# Designing a minibinder for a bacterial MazG-domain protein

The target is a bacterial protein containing the putative catalytic core domain of the NTP pyrophosphohydrolase MazG.

Target sequence: MKKFDSNYKLLEDMYRDGYFPNFLVDKVKNLVQEVITLLETGERDLENIQRKFDEMTLAINDLEEEFEENDSELETAARESIGETVAYILEWFDIDIDVETAISEREW

Its binding site is strongly acidic. Target helices supply N61, D62, E64, E65, E68, E69, T76 and R79, while loops supply D71, E73, L74, E75, E107 and W108. The starting binder, 94 residues long, faces this surface with helices 2 and 4.

Starting design: SELAEGLRAALEAKDESQAMQAFVPRVLKRARRFKETPEGREKVAQVPELKALKIQILRLRKQLKKNPGDEEIQRRLREALEEFVRLFDEAEAN

The predicted pose of the binder on its target:
Amino acid sequence: MKKFDSNYKLLEDMYRDGYFPNFLVDKVKNLVQEVITLLETGERDLENIQRKFDEMTLAINDLEEEFEENDSELETAARESIGETVAYILEWFDIDIDVETAISEREW
Amino acid sequence: SELAEGLRAALEAKDESQAMQAFVPRVLKRARRFKETPEGREKVAQVPELKALKIQILRLRKQLKKNPGDEEIQRRLREALEEFVRLFDEAEAN
Repeated sequence: MKKFDSNYKLLEDMYRDGYFPNFLVDKVKNLVQEVITLLETGERDLENIQRKFDEMTLAINDLEEEFEENDSELETAARESIGETVAYILEWFDIDIDVETAISEREW
Repeated sequence: SELAEGLRAALEAKDESQAMQAFVPRVLKRARRFKETPEGREKVAQVPELKALKIQILRLRKQLKKNPGDEEIQRRLREALEEFVRLFDEAEAN
């Protein structure tokens, strides 16, 4: 079973940008980690993987209210950071799903 | 406007509750797109009610997902969406 890159900093651009409250970026990171954890178990069925990405993406959608309440927003910079992180995960585990499909349920 | 037409369609739908919930992402996307320019950001900043309504809309949508048949939540979401679209169209036109 392949472990994820321990040197890769999930959502680094969001953490570095003071526009995004760290405690909310932590919530997004935890959701992304759940997908990584599934892939580390050796899961390679593309339908199961896509379902897990859908769960992640729908849960991130539900964070929009909290970002707004904290004078923040899931906008272009957030989308790019999450997309870059997802792309890295897909490439690391050699998963044949493009990023736009993986996060197609996003409302951001 | 495009948002006004979309809202009208949602209010005329067989399942108004579901249609309004599905319409919310279009509101979010259009507002983000408008703010991509400095002029748009300034116009939105001059109407603080838009941010308040956005938060209210997101909260009511979440409540309506949990209680899809609640007529009071549905009415409040409809009113918030109507007011948001009205104010947003005014901001965009000015």

All structures and binding outcomes here are computational estimates, and none has been measured. Each trial makes substitutions in the best binder so far, the incumbent, and is compared with it.

## Trial 1

What does K54F+K62A, replacing helix 4 lysines with phenylalanine and alanine, do to binding?

Result: The pair is predicted to diminish binding, so the starting design stays. Binder K54 forms salt bridges with target E68 and E73, and binder K62 with target E65. The variant cannot be placed reliably on the target. Losing positive charge opposite these carboxylates is a likely cause, though the substitutions' effects cannot be separated.

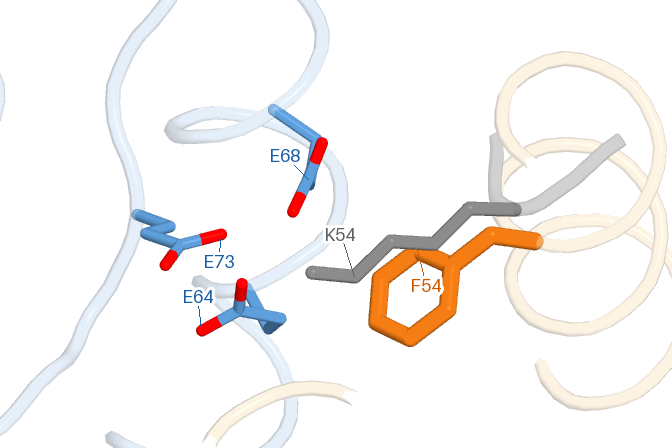
K54F near target E64, E68 and E73, with the old side chain gray, the new one orange and target residues blue. These views use one predicted model apiece and draw its polar contacts as dashes; only those that persist from model to model count as bonds in the text.

## Trial 2

How does Q56E, which adds a negative charge to helix 4, fare?

Result: Predicted binding is essentially unchanged, and the incumbent remains. Neither glutamine nor glutamate here keeps in contact with the target, which may be why the extra charge is tolerated.

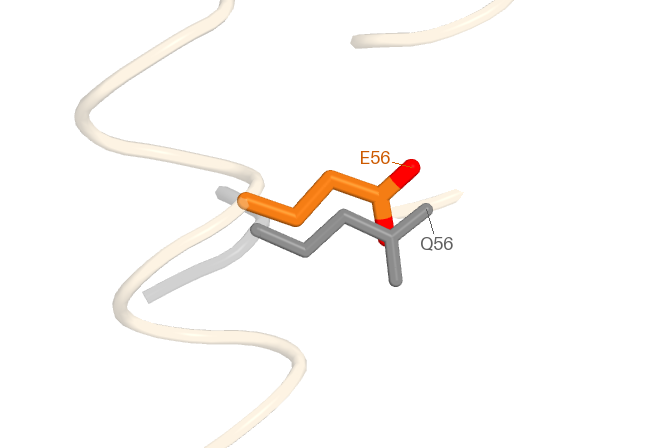
Q56E, with no target residue near enough to draw.

## Trial 3

What happens with R33Q+P38F, in helices 2 and 3 respectively?

Result: This variant is predicted to bind more tightly and becomes the incumbent. Neither position engages the target steadily, before or after, but binder K62 now rests against target D62. Removing a charge and a proline could adjust how the helices sit, although the contacts establish no mechanism and single out neither substitution.

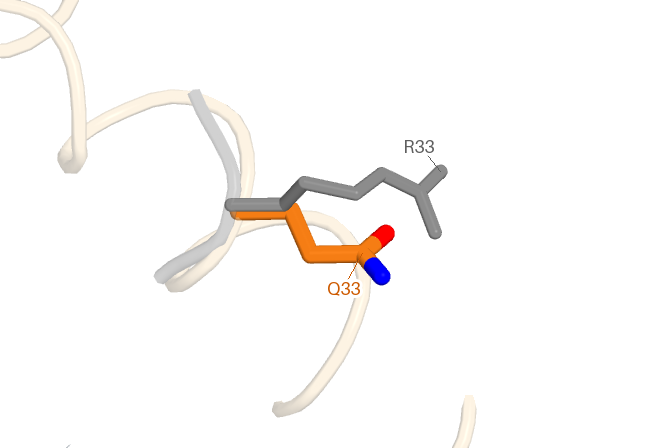
R33Q, with no target residue within drawing range.

## Trial 4

Helix 4 receives a valine and a leucine in I55V+R59L. What follows?

Result: The design is predicted to bind far more weakly and is dropped. In the incumbent, I55 lies against target E68 and E69, while R59 pairs with target E65 and E69. The variant has no dependable bound arrangement. Valine offers less packing surface and leucine cannot form salt bridges, so either may contribute.

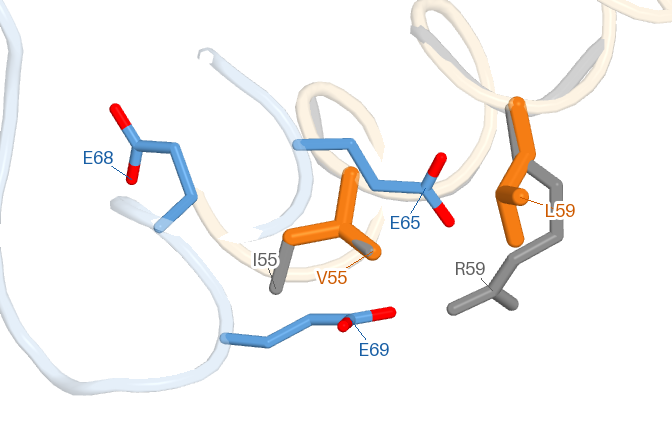
I55V+R59L overlaid on the earlier design's pose, beside target E65, E68 and E69.

## Trial 5

What is the effect of adjacent aromatic rings on helix 4, from L58Y+R59W?

Result: They are predicted to diminish binding sharply, and the incumbent stands. Binder L58 nestles against target E64 and E65, illustrating that glutamates offer a nonpolar stem as well as a charged tip. The variant's position is uncertain, but the rings may crowd this patch, and tryptophan lacks the charge that binder R59 presents to target E65 and E69.

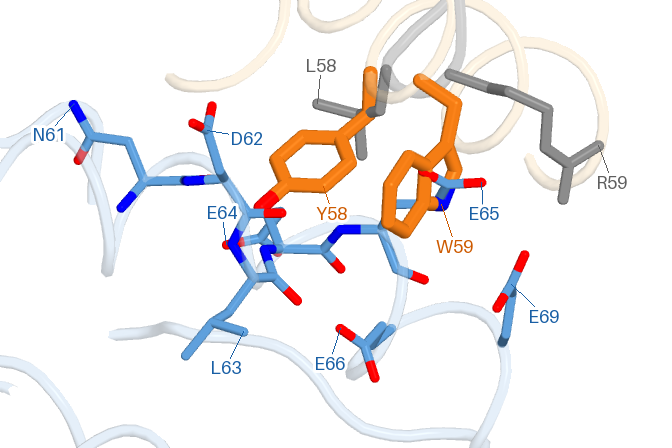
L58Y+R59W laid onto the earlier pose, with target residues including E64, E65 and E69.

## Trial 6

Does N94Q, which lengthens the binder's C-terminal side chain, make a difference?

Result: The variant is predicted to bind about as well and is not adopted. This loop position has no lasting target contact with either amide, consistent with a neutral change.

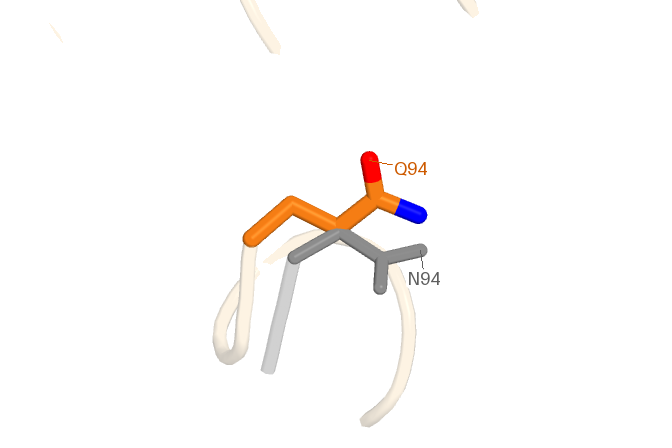
N94Q, with no target residue close enough to show.

## Trial 7

How does helix 4 respond to K54Q+L58M+K62R?

Result: Much weaker binding is predicted, so none of these is kept. In the incumbent, K54 pairs with target E68 and E73, L58 meets target E64 and E65, and K62 bridges to target E65 while hydrogen-bonding to the backbone of target D62. No trustworthy complex emerges for the variant. Methionine stays nonpolar and arginine stays positive, making the charge lost at binder position 54 a suspect, but their altered shapes could matter too.

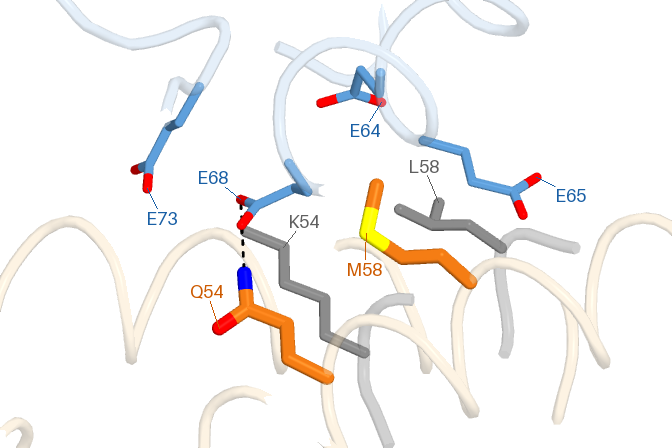
K54Q+L58M near target E64, E65, E68 and E73.

## Trial 8

E36D shortens an acidic side chain on helix 2. What does that do?

Result: It is predicted to diminish binding, and glutamate stays. Binder E36 only grazes target T76, whereas D36 hydrogen-bonds to it. Meanwhile, binder K62 loses its packing and backbone hydrogen bond with target D62. A local gain may thus come at the expense of fit elsewhere.

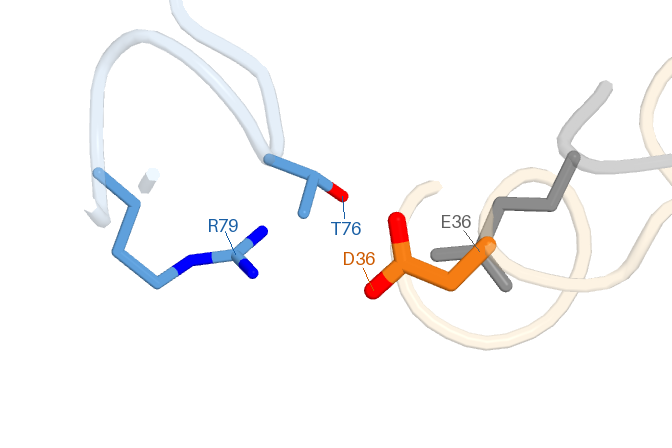
E36D beside target T76 and R79.

## Trial 9

What comes of L3A, which trims a leucine in helix 1?

Result: The substitution is predicted to boost binding and joins R33Q+P38F in the incumbent. Neither side chain has a persistent target contact, and binder K62 stops packing against target D62. The contacts do not explain this gain.

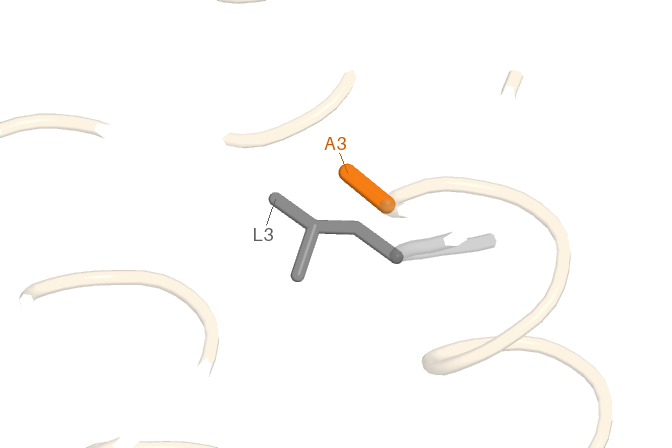
L3A, with no target residue nearby to draw.

## Trial 10

How does R32Y+E36D+R61Q, spanning helices 2 and 4, compare with the incumbent?

Result: It is predicted to bind much more weakly and is discarded. In the incumbent, R32 pairs with target E64 and lies against target E73, E75 and W108. Binder E36 hydrogen-bonds to target T76, and binder R61 forms a salt bridge with target E107. The variant's contacts cannot be assigned reliably. Removing the arginines plausibly costs attraction to the acidic site, and E36D was already unfavorable alone in an earlier incumbent.

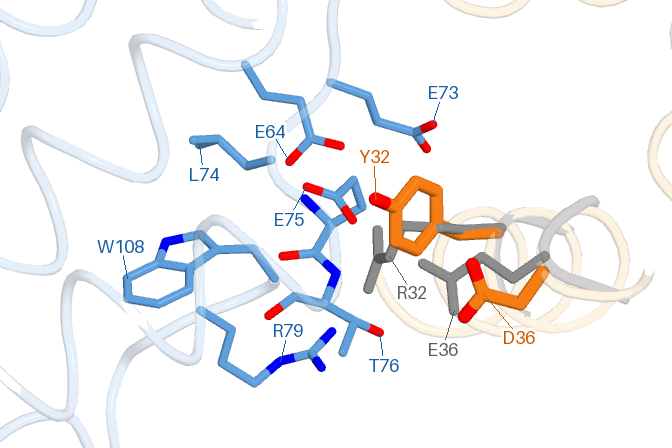
R32Y+E36D overlaid on the earlier pose, with target residues including E64, E73, E75, T76 and W108.

## Trial 11

What happens when R32K+R59T+K62H alters basic residues on both interface helices?

Result: Predicted binding falls steeply, leaving the incumbent in place. Binder R32 bridges to target E64, binder R59 to target E65 and E69, and binder K62 to target E65. The variant finds no well-defined placement. Lysine retains charge but lacks arginine's flat guanidinium group, threonine is short and neutral, and histidine is mostly uncharged at neutral pH, so each could disturb this network.

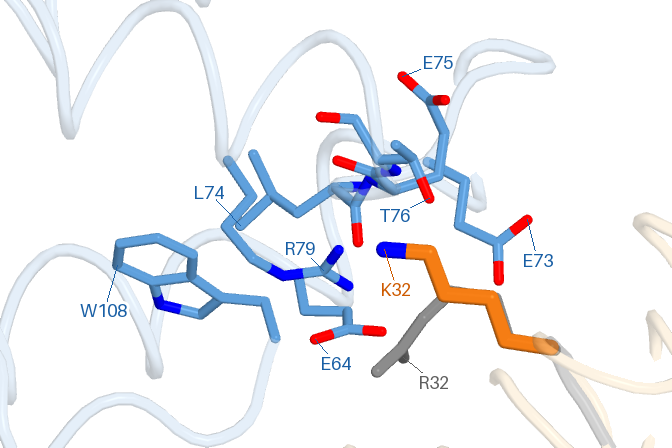
R32K laid onto the earlier pose, among target residues including E64, E73, E75 and W108.

## Trial 12

What does E36A, reducing a helix 2 side chain to a methyl group, do?

Result: The variant is predicted to bind more weakly and is set aside. Binder E36 sits near the like charge of target E75, but also hydrogen-bonds to the side chain and backbone of target T76. Alanine maintains no contact. Any relief from repulsion apparently fails to repay what glutamate provides.

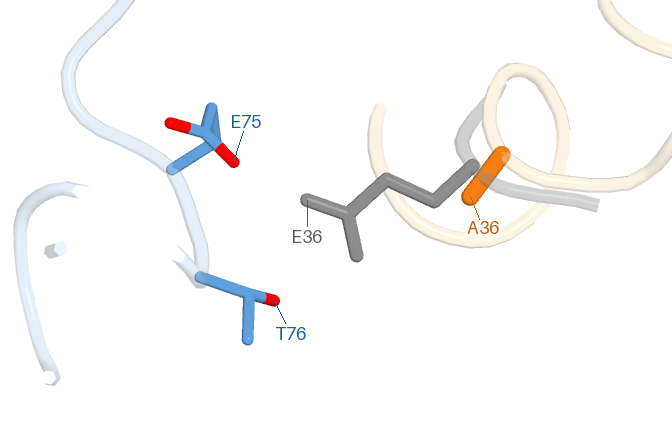
E36A beside target E75 and T76.

## Trial 13

How does R32T+K35Y, placing threonine and tyrosine on helix 2, turn out?

Result: The pair is predicted to diminish binding greatly and is not carried forward. Binder T32 touches and hydrogen-bonds to target E73, but lacks arginine's reach to target E64, E75 and W108. Binder Y35 merely brushes target E73, where lysine makes a salt bridge. Elsewhere, binder K54 loses its bridge to target E64, and binder K29 approaches the similarly charged target R106. The new hydrogen bond seems poor compensation.

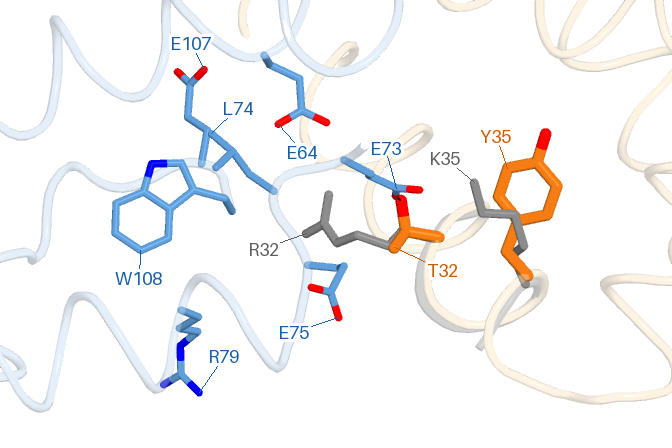
R32T+K35Y with target residues including E64, E73, E75 and W108.

## Trial 14

What is the effect of K54Y alone, in helix 4?

Result: This design is predicted to bind far more weakly, so lysine stays. In the incumbent, K54 forms salt bridges with target E64, E68 and E73. With tyrosine, no convincing bound structure appears. The single substitution isolates this position and suggests that the carboxylate cluster needs a flexible, positive partner.

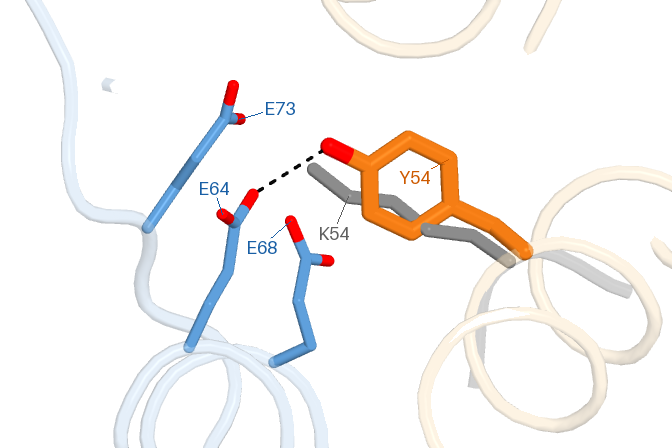
K54Y near target E64, E68 and E73.

## Trial 15

K35N+E36N exchanges opposite charges on helix 2 for neutral amides. How does it fare?

Result: A large loss of binding is predicted, and the incumbent holds. Binder K35 pairs with target E73 and binder E36 hydrogen-bonds to target T76, but neither asparagine stays in touch with the target. Binder R32 gains a salt bridge with target E73, evidently too little to compensate. Since net charge is unchanged, the placement and reach of the charges appear to matter.

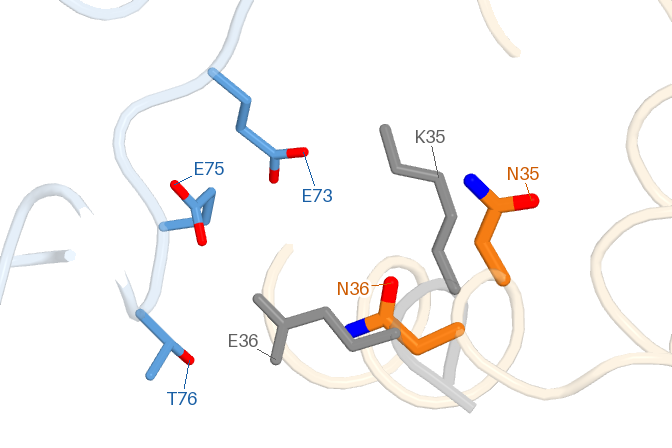
K35N+E36N beside target E73, E75 and T76.

## Trial 16

What follows from K51R+L58R+R59K, which makes helix 4 more positive?

Result: The combination is predicted to diminish binding severely and is rejected. In the incumbent, K51 pairs with target D71, L58 fits against target E64 and E65, and R59 bridges to target E65 and E69. How the variant would sit is unresolved. Arginine may fit poorly in leucine's place, or the other swaps may misalign salt bridges. Added positive charge is no guarantee, even against an acidic site.

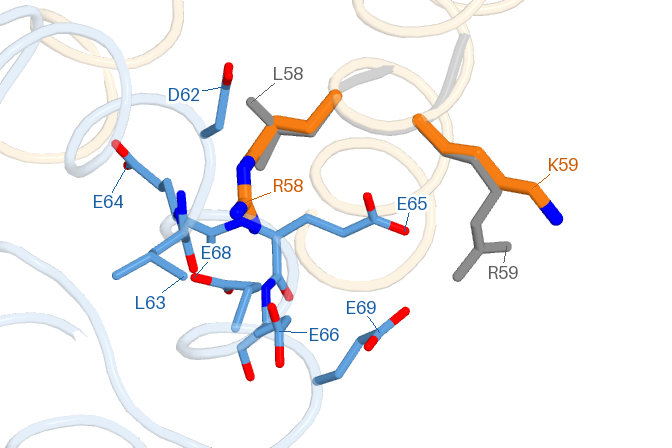
L58R+R59K overlaid on the earlier pose, with target residues including E64, E65, E68 and E69.

## Trial 17

What about E36Q, which keeps this helix 2 side chain's length while removing its charge?

Result: It is predicted to bind more weakly, and E36 is retained. Glutamine only skims target T76, losing glutamate's hydrogen bonds. With aspartate and alanine also unfavorable, the position seems to prefer glutamate's combination of length and carboxylate.

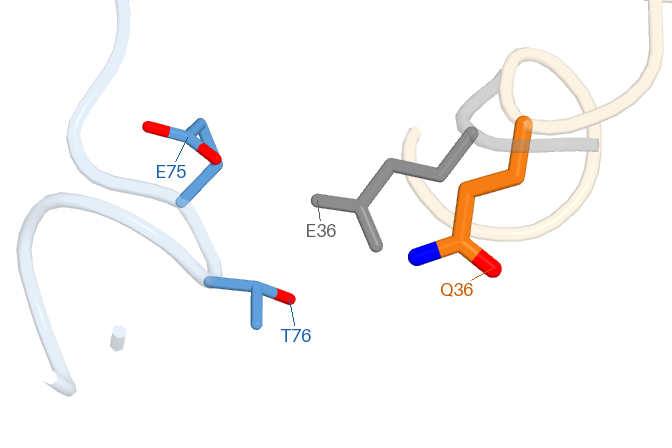
E36Q near target E75 and T76.

## Trial 18

How does R61H, introducing an imidazole ring on helix 4, affect binding?

Result: It is predicted to boost binding and enters the incumbent. Arginine's salt bridge with target E107 gives way to a hydrogen bond and close packing. Binder K65 now bridges to target E107, while binder L58 and K62 gain packing against target E68 and D62 respectively.

Some contacts go: binder R32 leaves target W108, binder E36 loses its bond to the target T76 side chain, and binder K54 parts from target E64. On balance, the compact ring may seat helix 4 better while a neighboring lysine takes over the charge pairing.

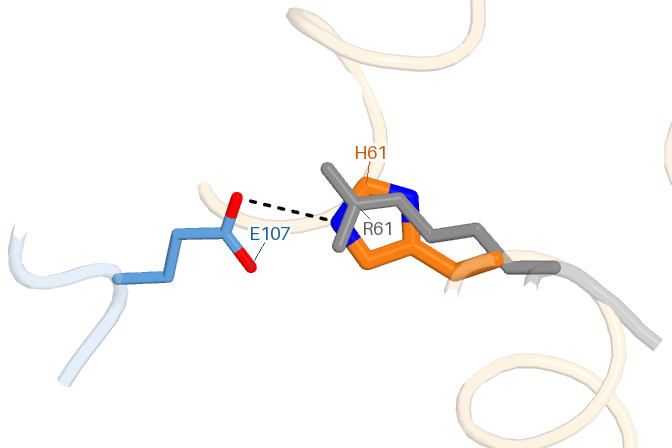
R61H beside target E107.

## Trial 19

What happens with A19G+A31V+Q56E, spread over helices 2 and 4?

Result: The variant is predicted to bind more tightly and becomes the incumbent. None of these positions holds a target contact before or after. Binder R32 regains its packing with target W108, binder E36 is no longer close to the like charge of target E75, and binder L58 loses contact with target E68. An indirect adjustment of fit is plausible. Q56E was neutral alone in the starting design, but no substitution can be individually credited here.

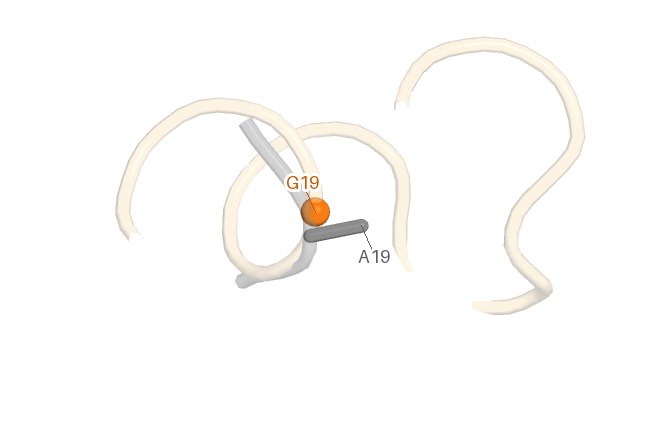
A19G, with no target residue close enough to appear.

## The best design and what the target wants

The best design carries L3A+A19G+A31V+R33Q+P38F+Q56E+R61H. It is predicted to bind far more tightly than the start, with a confidently modelled interface.

Final sequence: SEAAEGLRAALEAKDESQGMQAFVPRVLKRVRQFKETFEGREKVAQVPELKALKIEILRLHKQLKKNPGDEEIQRRLREALEEFVRLFDEAEAN

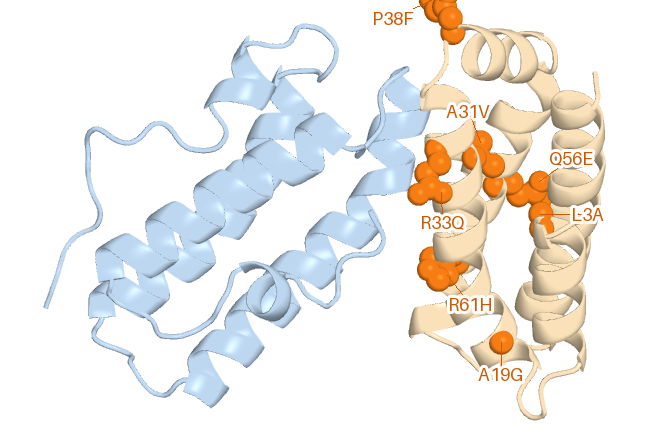
The whole final complex, with the target pale blue, the binder pale orange and side chains that differ from the start as orange spheres.

The predictions favor long, positive side chains placed precisely against the target's carboxylates. On binder helix 4, K51 meets target D71, K54 meets target E68 and E73, R59 meets target E65 and E69, K62 meets target E65, and K65 meets target D62 and E107. Evidence is most direct for K54, the only one of these changed alone. Between them, the binder's aliphatic I55 and L58 lie along target glutamates, and histidine is preferred to arginine at binder position 61, facing target E107.

On binder helix 2, the favored residues are R32 against target E73, E75 and W108, K35 paired with target E73, and E36 near target T76. Substitutions outside the contact surface can also improve predicted binding, for less evident reasons.

The predictions argue against neutralizing the binder's charges at positions 32, 35, 54, 59 and 62, putting bulky residues at 58, or shortening or neutralizing E36, though much of this rests on combined substitutions. They favor preserving the reach and shape of the charged interface over simply adding positive charge.